Mutations in a nanobody directed at a putative acetyltransferase

The starting design is a 124-residue nanobody that sits against a putative acetyltransferase mainly through its CDR3 loop, with support from CDR1 and CDR2. Nothing here rests on binding measurements; every structure and effect is predicted.

Target sequence: MFHLRQANSADLLRNYEIWRTAVEATHHFLDAANRETIGKMVAEEYLPNAEFTVAVDDHDLPHAFLGTTEHHMDALFVHADSRGMGLGRLLLDSFRAGKDAVTVDVNEQNPDATGFYERLGFKVTSRSELDDQGRPYPILHLRWDRPKG

Starting design: EVQLVESGGGLVQPGGSLRLSCAASGRTSRVFSMGWYRQAPGKGRELVAGIGSKTGNTGYADSVKGRFTISRDNAKNTLYLQMNSLRPEDTAVYYCAFGSVGSAGGDLSFKDYWGQGTLVTVSS

In silico complex, binder last:
């Protein structure tokens, strides 16, 4: 049984573990130096300074976290050992509740992520050849619109 | 995009005080950290003080603890550095920088925004 709550400072190490295991399992295109650089920023700057929703088990242990800005999903990560349990959808559904549209960006080189969002009703709207750091990691821009009807 | 403009630098005597300001414009909604860095002649750029844009958590370099205070005014979209008990080794160009989460939401990327710098000279 999983439920959602806001992350707090006690979750910092666990949320880093969630990010680390998820990336190791799915982001083979990142070399070790890039992964270490990103991981340092995640651990030391992003997780301590941003706000997140976490999916926690019956022991209050996080297995997934979601970071958002307005109608955009900045980050969605599920612990590698907890994949396939519907946690990504649980967090996404909570974020989409009450909204007519939301957006997310994914690395083109991670087709599992694109597939996940497309199965949940997102559509690719555009593509950037470079990431925000100017690295040659293409970004797909996805949008979900609430069905009319 | 975020644009940052520093001000408040100048010449000050040892033991004196200055207050630096960093006015931010543009979309700051994805900014999660803000900070002051400095670069003395012939040296690399170093972190002086940082503050979380959402949490308000602060951190300081050991060389400035107890003398410098970072703060922000969200209504004015401005970051401050109060520098007290200034020493000659504090002489540097001071930069503000904002860290934001980038567009790769599922895979995380980060973007830094920097100001042009403001010179602080501590000399008799």

Residues are numbered sequentially along each chain, not by an antibody scheme. In the binder's CDR3, F110 lies against target M41, V42 and Y46, L108 against target Y46 and F77, and V101 against target Y46 and D74, while S103 and D107 form hydrogen bonds. Binder F32 meets target E45 and Y46, and binder K54 and T55 meet target E51 and N49, respectively. Each round mutates the reference, the best design so far, which is initially the starting design.

1. Binder A104→G/D107→N alters an alanine that grazes target D105 and its surroundings, and an aspartate that hydrogen-bonds to target H27 and touches target N107. Swapped into the reference, the pair boosts predicted binding and is carried forward. Both new residues hydrogen-bond through their backbones to target N107, and the binder's asparagine rests on target F77. Removing a methyl group and a charge may let the loop settle better, though neither mutation is tested alone.

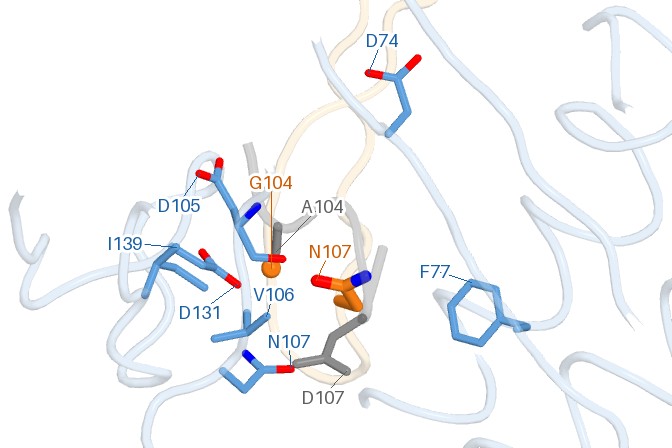
Binder A104→G/D107→N near target F77, D105 and N107, with old side chains gray, new ones orange and target residues blue. Only one of the repeated predictions is pictured each time, with dashes for its possible hydrogen bonds; the discussion ignores those that don't recur across predictions.

2. Binder G52→Y/F110→D replaces a glycine at the edge of target N49 and the ring lying on target M41, V42 and Y46. With these mutations, the complex is predicted to form far less readily, and the reference stands. No reliable pose emerges. Placing a carboxylate on a hydrophobic patch is probably costly, and the bulky tyrosine may add to the loss.

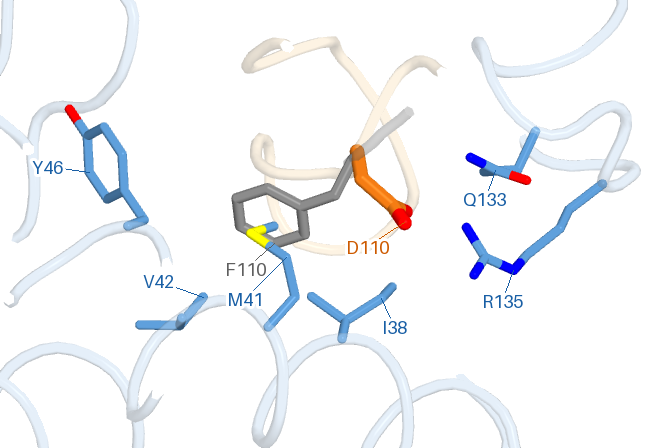
Binder F110→D with target M41, V42 and Y46.

3. Binder G104→S/F110→L changes the glycine bonded to target N107 and the same phenylalanine. Under these mutations, the modelled interface becomes far weaker, and both are dropped. L110 retains the phenylalanine's partners, but S104 loses the bond to target N107, and nearby backbone bonds to target D131 and D132 go too. The serine may displace the loop, or leucine may fill the patch less fully.

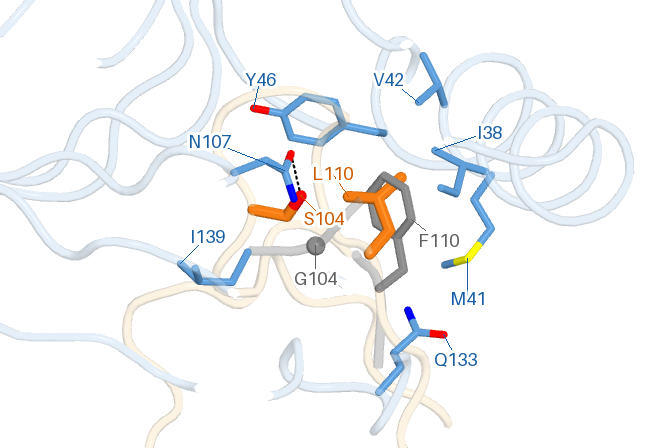
Binder G104→S/F110→L with target M41, V42, Y46 and N107.

4. Binder S29→R/F110→Y affects a serine that brushes target T69 and E70, and the ring on the hydrophobic patch. The change is predicted to hurt binding greatly and is not kept. R29 gains a salt bridge to target E70, but Y110 loses target V42 and Y46 while staying on M41. This suggests that the patch accommodates the added hydroxyl poorly.

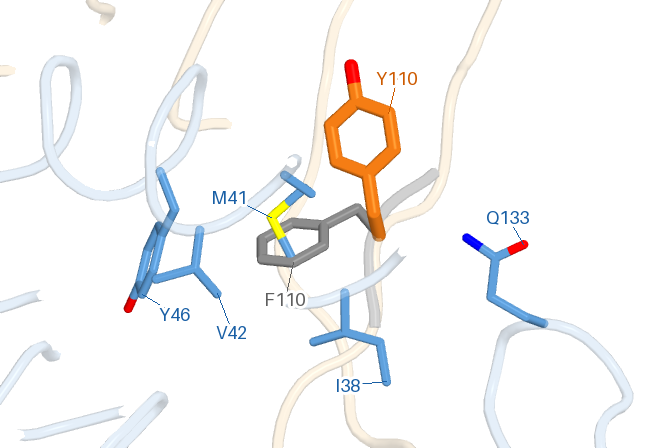
Binder F110→Y with target M41, V42 and Y46.

5. Binder N57→K/S103→R replaces an asparagine just within reach of target P48 and a serine that hydrogen-bonds to target D105 and D132 and touches I139. The pair improves predicted affinity and enters the reference. R103 forms a salt bridge with target D105 and retains a backbone bond to D132, while binder N107 now reaches target F29 and L30. K57 only skims target S9. Positive charge plausibly suits this acidic region, although the two mutations are not separated.

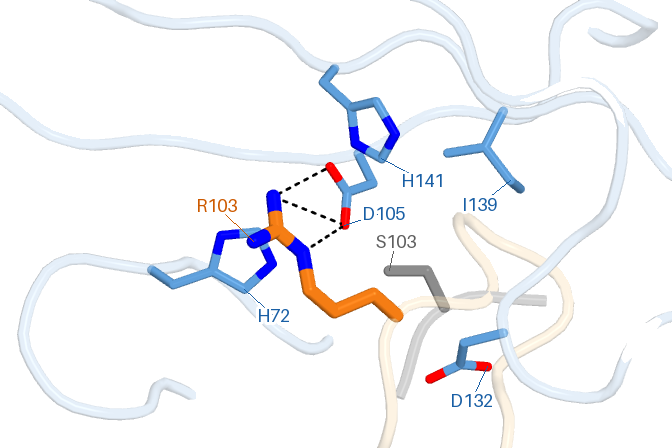
Binder S103→R with target H72, D105 and D132.

6. Binder R30→S/F110→Q removes an arginine that touches target T69 and pairs with D74, along with the ring on target M41, V42 and Y46. In the prediction, the change seems to hurt severely, so the reference stays. The variant cannot be placed with confidence. Giving up both a salt bridge and a hydrophobic anchor is a likely cause.

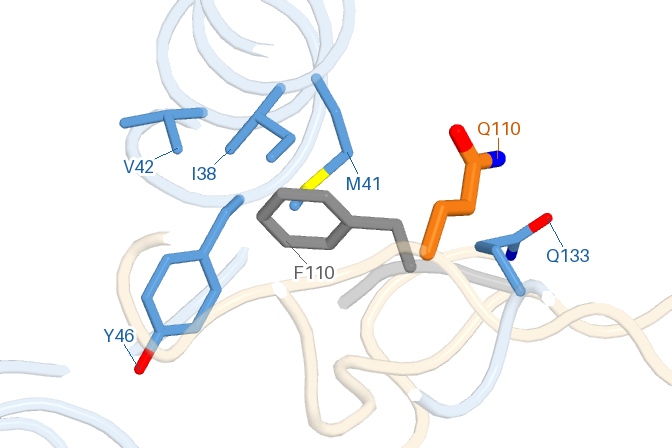
Binder F110→Q with target M41, V42 and Y46.

7. Binder G106→S/S109→D changes a glycine whose backbone bonds to target N107 and a serine that bonds to target D132 and touches Q133. Introduced into the reference, the pair sharply impairs computed binding and is discarded. S106 finds new hydrogen bonds, including one to target H27, but binder G104 loses its bond to target N107. D109 pairs with target R135 yet lies close to the acidic D131 and D132, where repulsion may outweigh the gains.

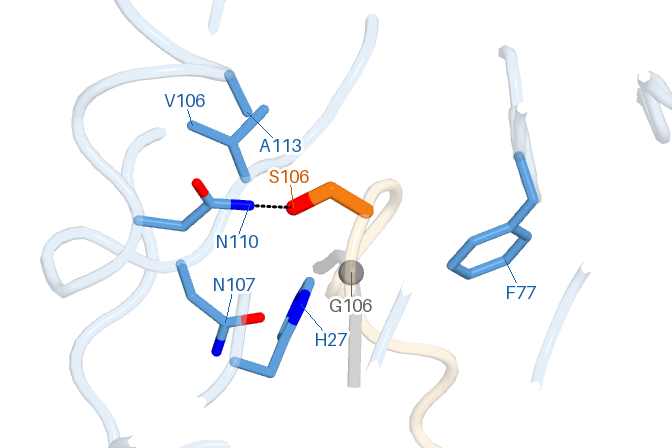
Binder G106→S with target H27, N107 and N110.

8. Binder G106→A/S109→Q revisits the residues bonded to target N107 and D132. If the binder takes these mutations, its complex is expected to form less readily, so neither is kept. A106 touches target H27, and Q109 meets target D131 and D132 without the serine's hydrogen bond. Binder positions 104, 106 and 107 lose their backbone bonds to target N107, suggesting that added bulk shifts the loop.

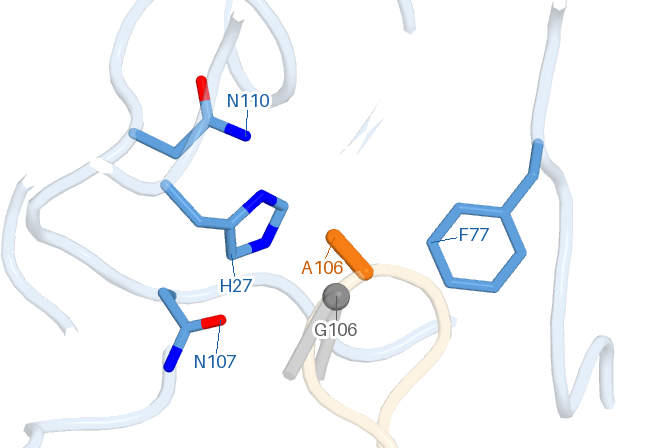
Binder G106→A with target H27, F77 and N107.

9. Binder G106→A/F110→W enlarges both the glycine bonded to target N107 and the ring on the hydrophobic patch. The interface is predicted to become far weaker, and the reference is unchanged. There is no dependable pose to inspect. The loss exceeds that of round 8, which shares the alanine, hinting that tryptophan is too large for the patch.

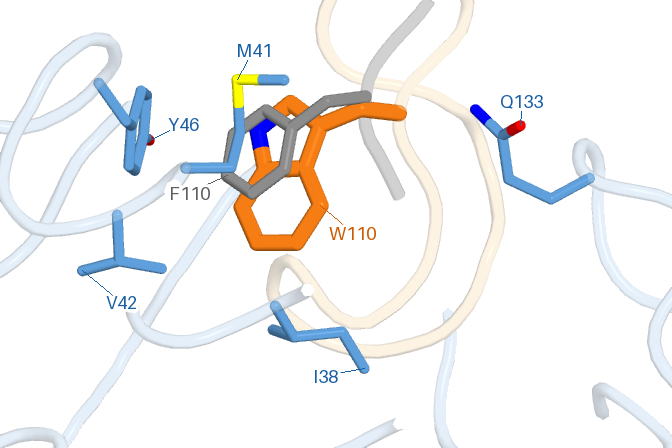
Binder F110→W with target I38, M41, V42 and Y46.

10. Binder G104→E/S109→N replaces residues hydrogen-bonded to target N107 and D132, respectively. The change hurts modelled binding badly and is set aside. N109 bonds to target R135, but E104 makes only glancing contact, and binder positions 104 and 107 lose their backbone bonds to target N107. Glutamate probably fits poorly, in both size and charge, beside target D74 and D105.

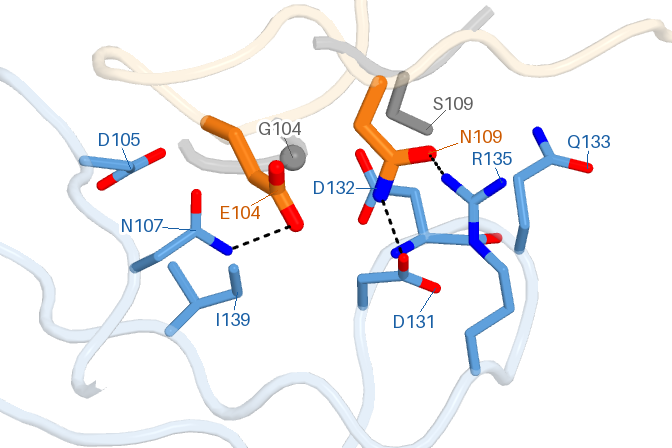
Binder G104→E/S109→N with target D105, N107, D132 and R135.

11. Binder S29→L/S33→N alters two CDR1 serines, the first close to target T69 and E70, the second against target N49. The pair greatly weakens predicted affinity and is not retained. No trustworthy pose is obtained, and the modest contacts of the original serines do not explain so large a loss.

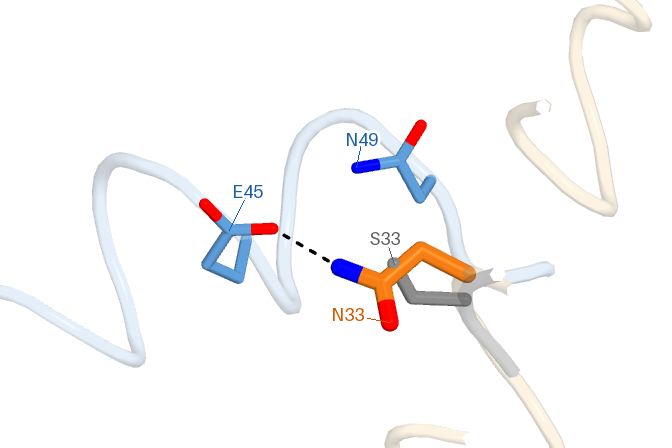
Binder S33→N with target E45 and N49.

12. Binder S33→R/N107→V changes the serine against target N49 and the asparagine against target F29 and L30. By prediction, the change seems to help, and the variant becomes the reference. R33 forms a salt bridge with target E45 and a hydrogen bond with N49. V107 keeps the asparagine's contacts, including its backbone bond, and adds packing against target N107 and Y137. Charge pairing and a better match to a largely nonpolar pocket may both contribute.

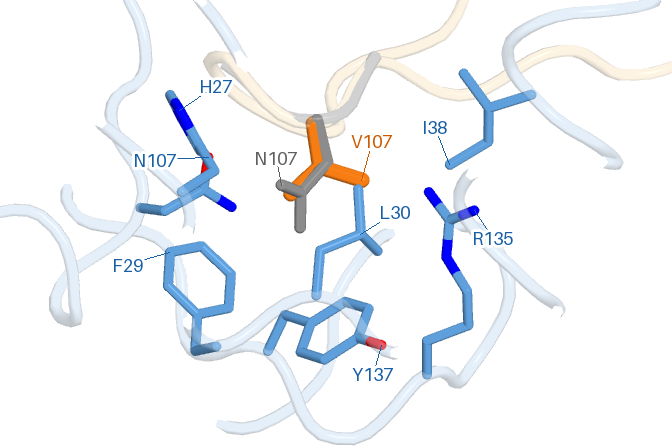
Binder N107→V with target F29, L30, N107 and Y137.

13. Binder G105→L/V107→D replaces a glycine lying loosely along target D105, V106 and N107, and the valine against target F29, L30 and Y137. Placed in the reference, the pair severely impairs predicted binding and is dropped. L105 now occupies the valine's pocket, while D107 lies against target H27 and F77. Binder L108 and S109 lose hydrogen bonds to target R135 and D132, respectively, consistent with an unfavorable rearrangement of the loop.

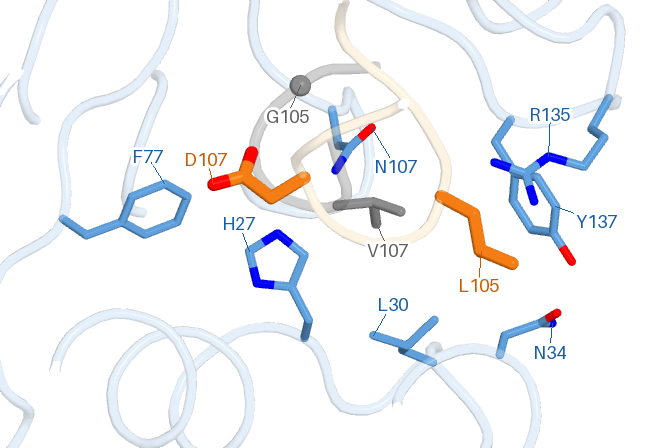
Binder G105→L/V107→D with target H27, L30, F77 and Y137, the old binder laid onto the new pose.

14. Binder G105→W/G106→R changes adjacent glycines, the first skirting target D105 to N107, the second bonded to target N107. With these mutations, the complex is expected to form far less readily, and the reference holds. W105 meets target V106, and R106 touches target H27 and bonds to the L76 backbone. Binder positions 104 and 106 lose their bonds to target N107, and V107 leaves target Y137, so the large side chains probably distort the turn.

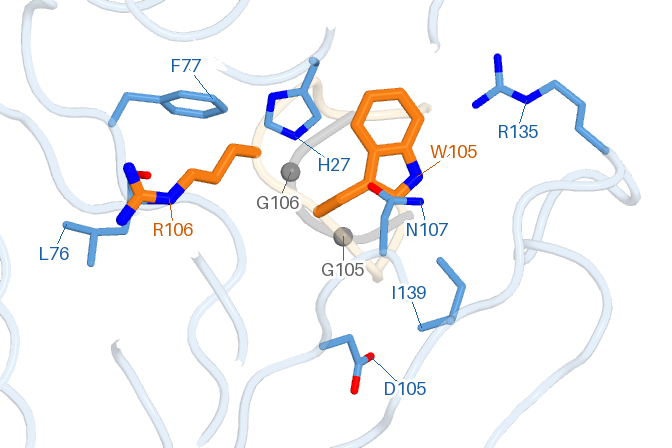
Binder G105→W/G106→R with target H27, L76, D105 and N107.

15. Binder R33→H/G99→L replaces the arginine engaging target E45 and N49 and a glycine with no consistent target contact. Under this pair, the computed interface becomes stronger, and both mutations are carried forward. H33 still touches target N49 but gives up the salt bridge and hydrogen bond, while L99 settles against target E45. Leucine packing may more than repay the lost polar contacts, though the contributions cannot be separated.

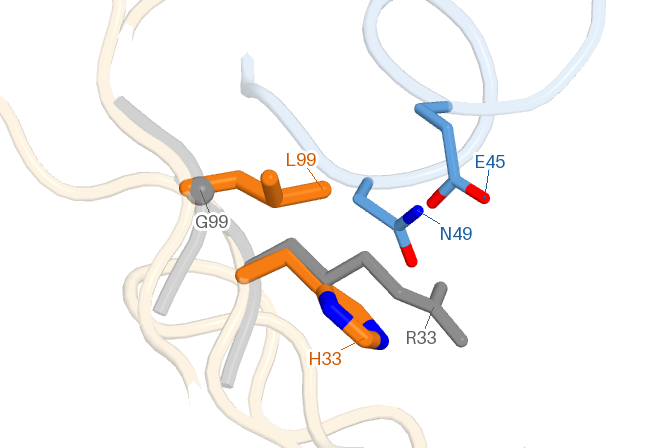
Binder R33→H/G99→L with target E45 and N49.

16. Binder S29→A/S109→F changes the serine near target T69 and E70 and the serine bonded to target D132. The change is predicted to hurt binding and is left out. A29 touches target E70, and F109 lies on target D132 and Q133. The serine's hydrogen bond disappears, as does the backbone bond from binder F110 to target Q133, suggesting that a ring is a poor partner for this polar loop.

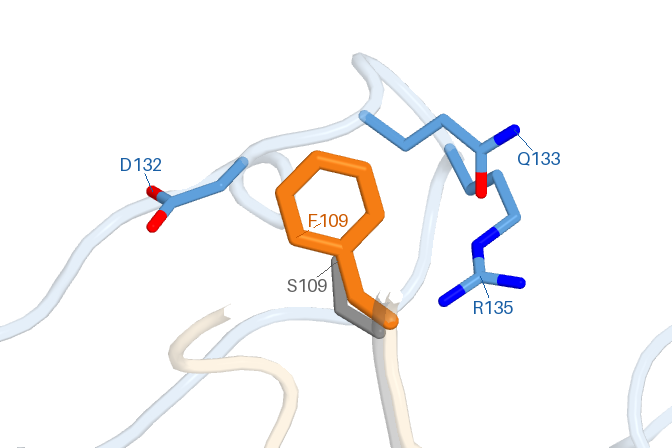
Binder S109→F with target D132, Q133 and R135.

17. Binder G102→E/L108→E replaces a glycine grazing target D132 and a leucine seated on target Y46, A75 and F77. The pair weakens predicted affinity drastically, and the reference remains. The pose is too uncertain to assign contacts. One new carboxylate would face an acidic loop and the other a hydrophobic surface, so either could be responsible.

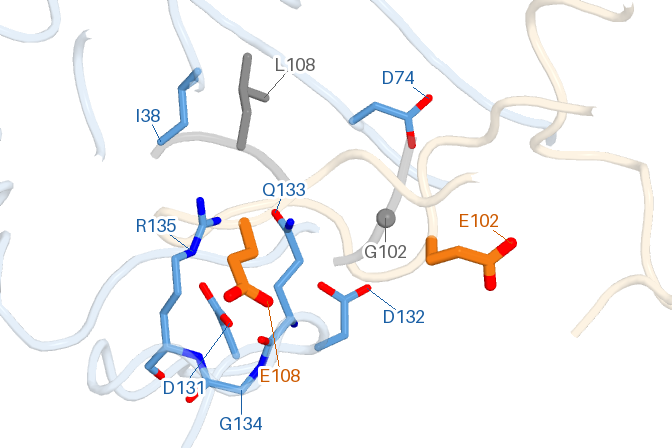
Binder G102→E/L108→E with target D74, D132 and R135, the variant laid onto the earlier design's pose.

18. Binder R30→E/V107→T changes the arginine paired with target D74 and the valine against target F29, L30 and Y137. As modelled, the change seems to hurt, and it is not adopted. E30 touches target T69 but lacks the salt bridge. T107 gains a hydrogen bond to target N107 but leaves Y137, and binder G104 and S109 lose their hydrogen bonds. Both the charge reversal and a hydroxyl in the nonpolar pocket are plausible causes.

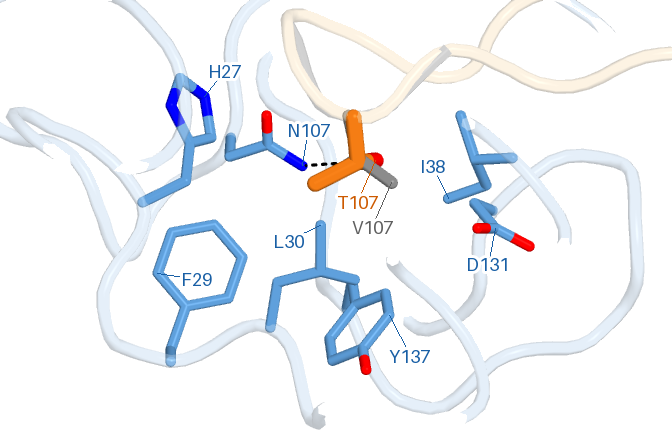
Binder V107→T with target F29, L30, N107 and Y137.

The best design is the reference established in round 15. It carries S33→H/N57→K/G99→L/S103→R/A104→G/D107→V, has a confidently modelled interface and is predicted to bind far better than the starting design.

Final design: EVQLVESGGGLVQPGGSLRLSCAASGRTSRVFHMGWYRQAPGKGRELVAGIGSKTGKTGYADSVKGRFTISRDNAKNTLYLQMNSLRPEDTAVYYCAFLSVGRGGGVLSFKDYWGQGTLVTVSS

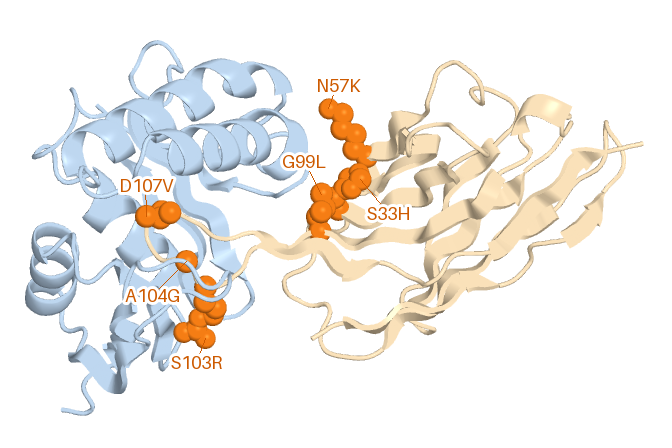
The whole final complex, with the target pale blue, the binder pale orange and side chains that differ from the start as orange spheres.

Because the mutations come in pairs, preferences at single positions remain inferences. The predictions favor hydrophobic anchors in the binder's CDR3: F110 on target M41, V42 and Y46, L108 on target Y46, A75 and F77, and V107 on target F29, L30 and Y137. Binder F32 and V101 also gather around target Y46, while L99 and H33 cover target E45 and N49. Glycines at binder positions 104 to 106 appear to let the backbone hydrogen-bond to target N107. Around this core, the favored design sets binder R27, R30 and R103 against target E70, D74 and D105, respectively, and keeps the small, polar S109 beside target D132.

The predictions disfavor replacing binder F110, even with another aromatic residue, enlarging the glycine turn or S109, and adding acidic residues near the target's carboxylates or hydrophobic patches. They favor a binder with closely fitting nonpolar anchors, a compact glycine turn and positive charges facing the target's acidic residues.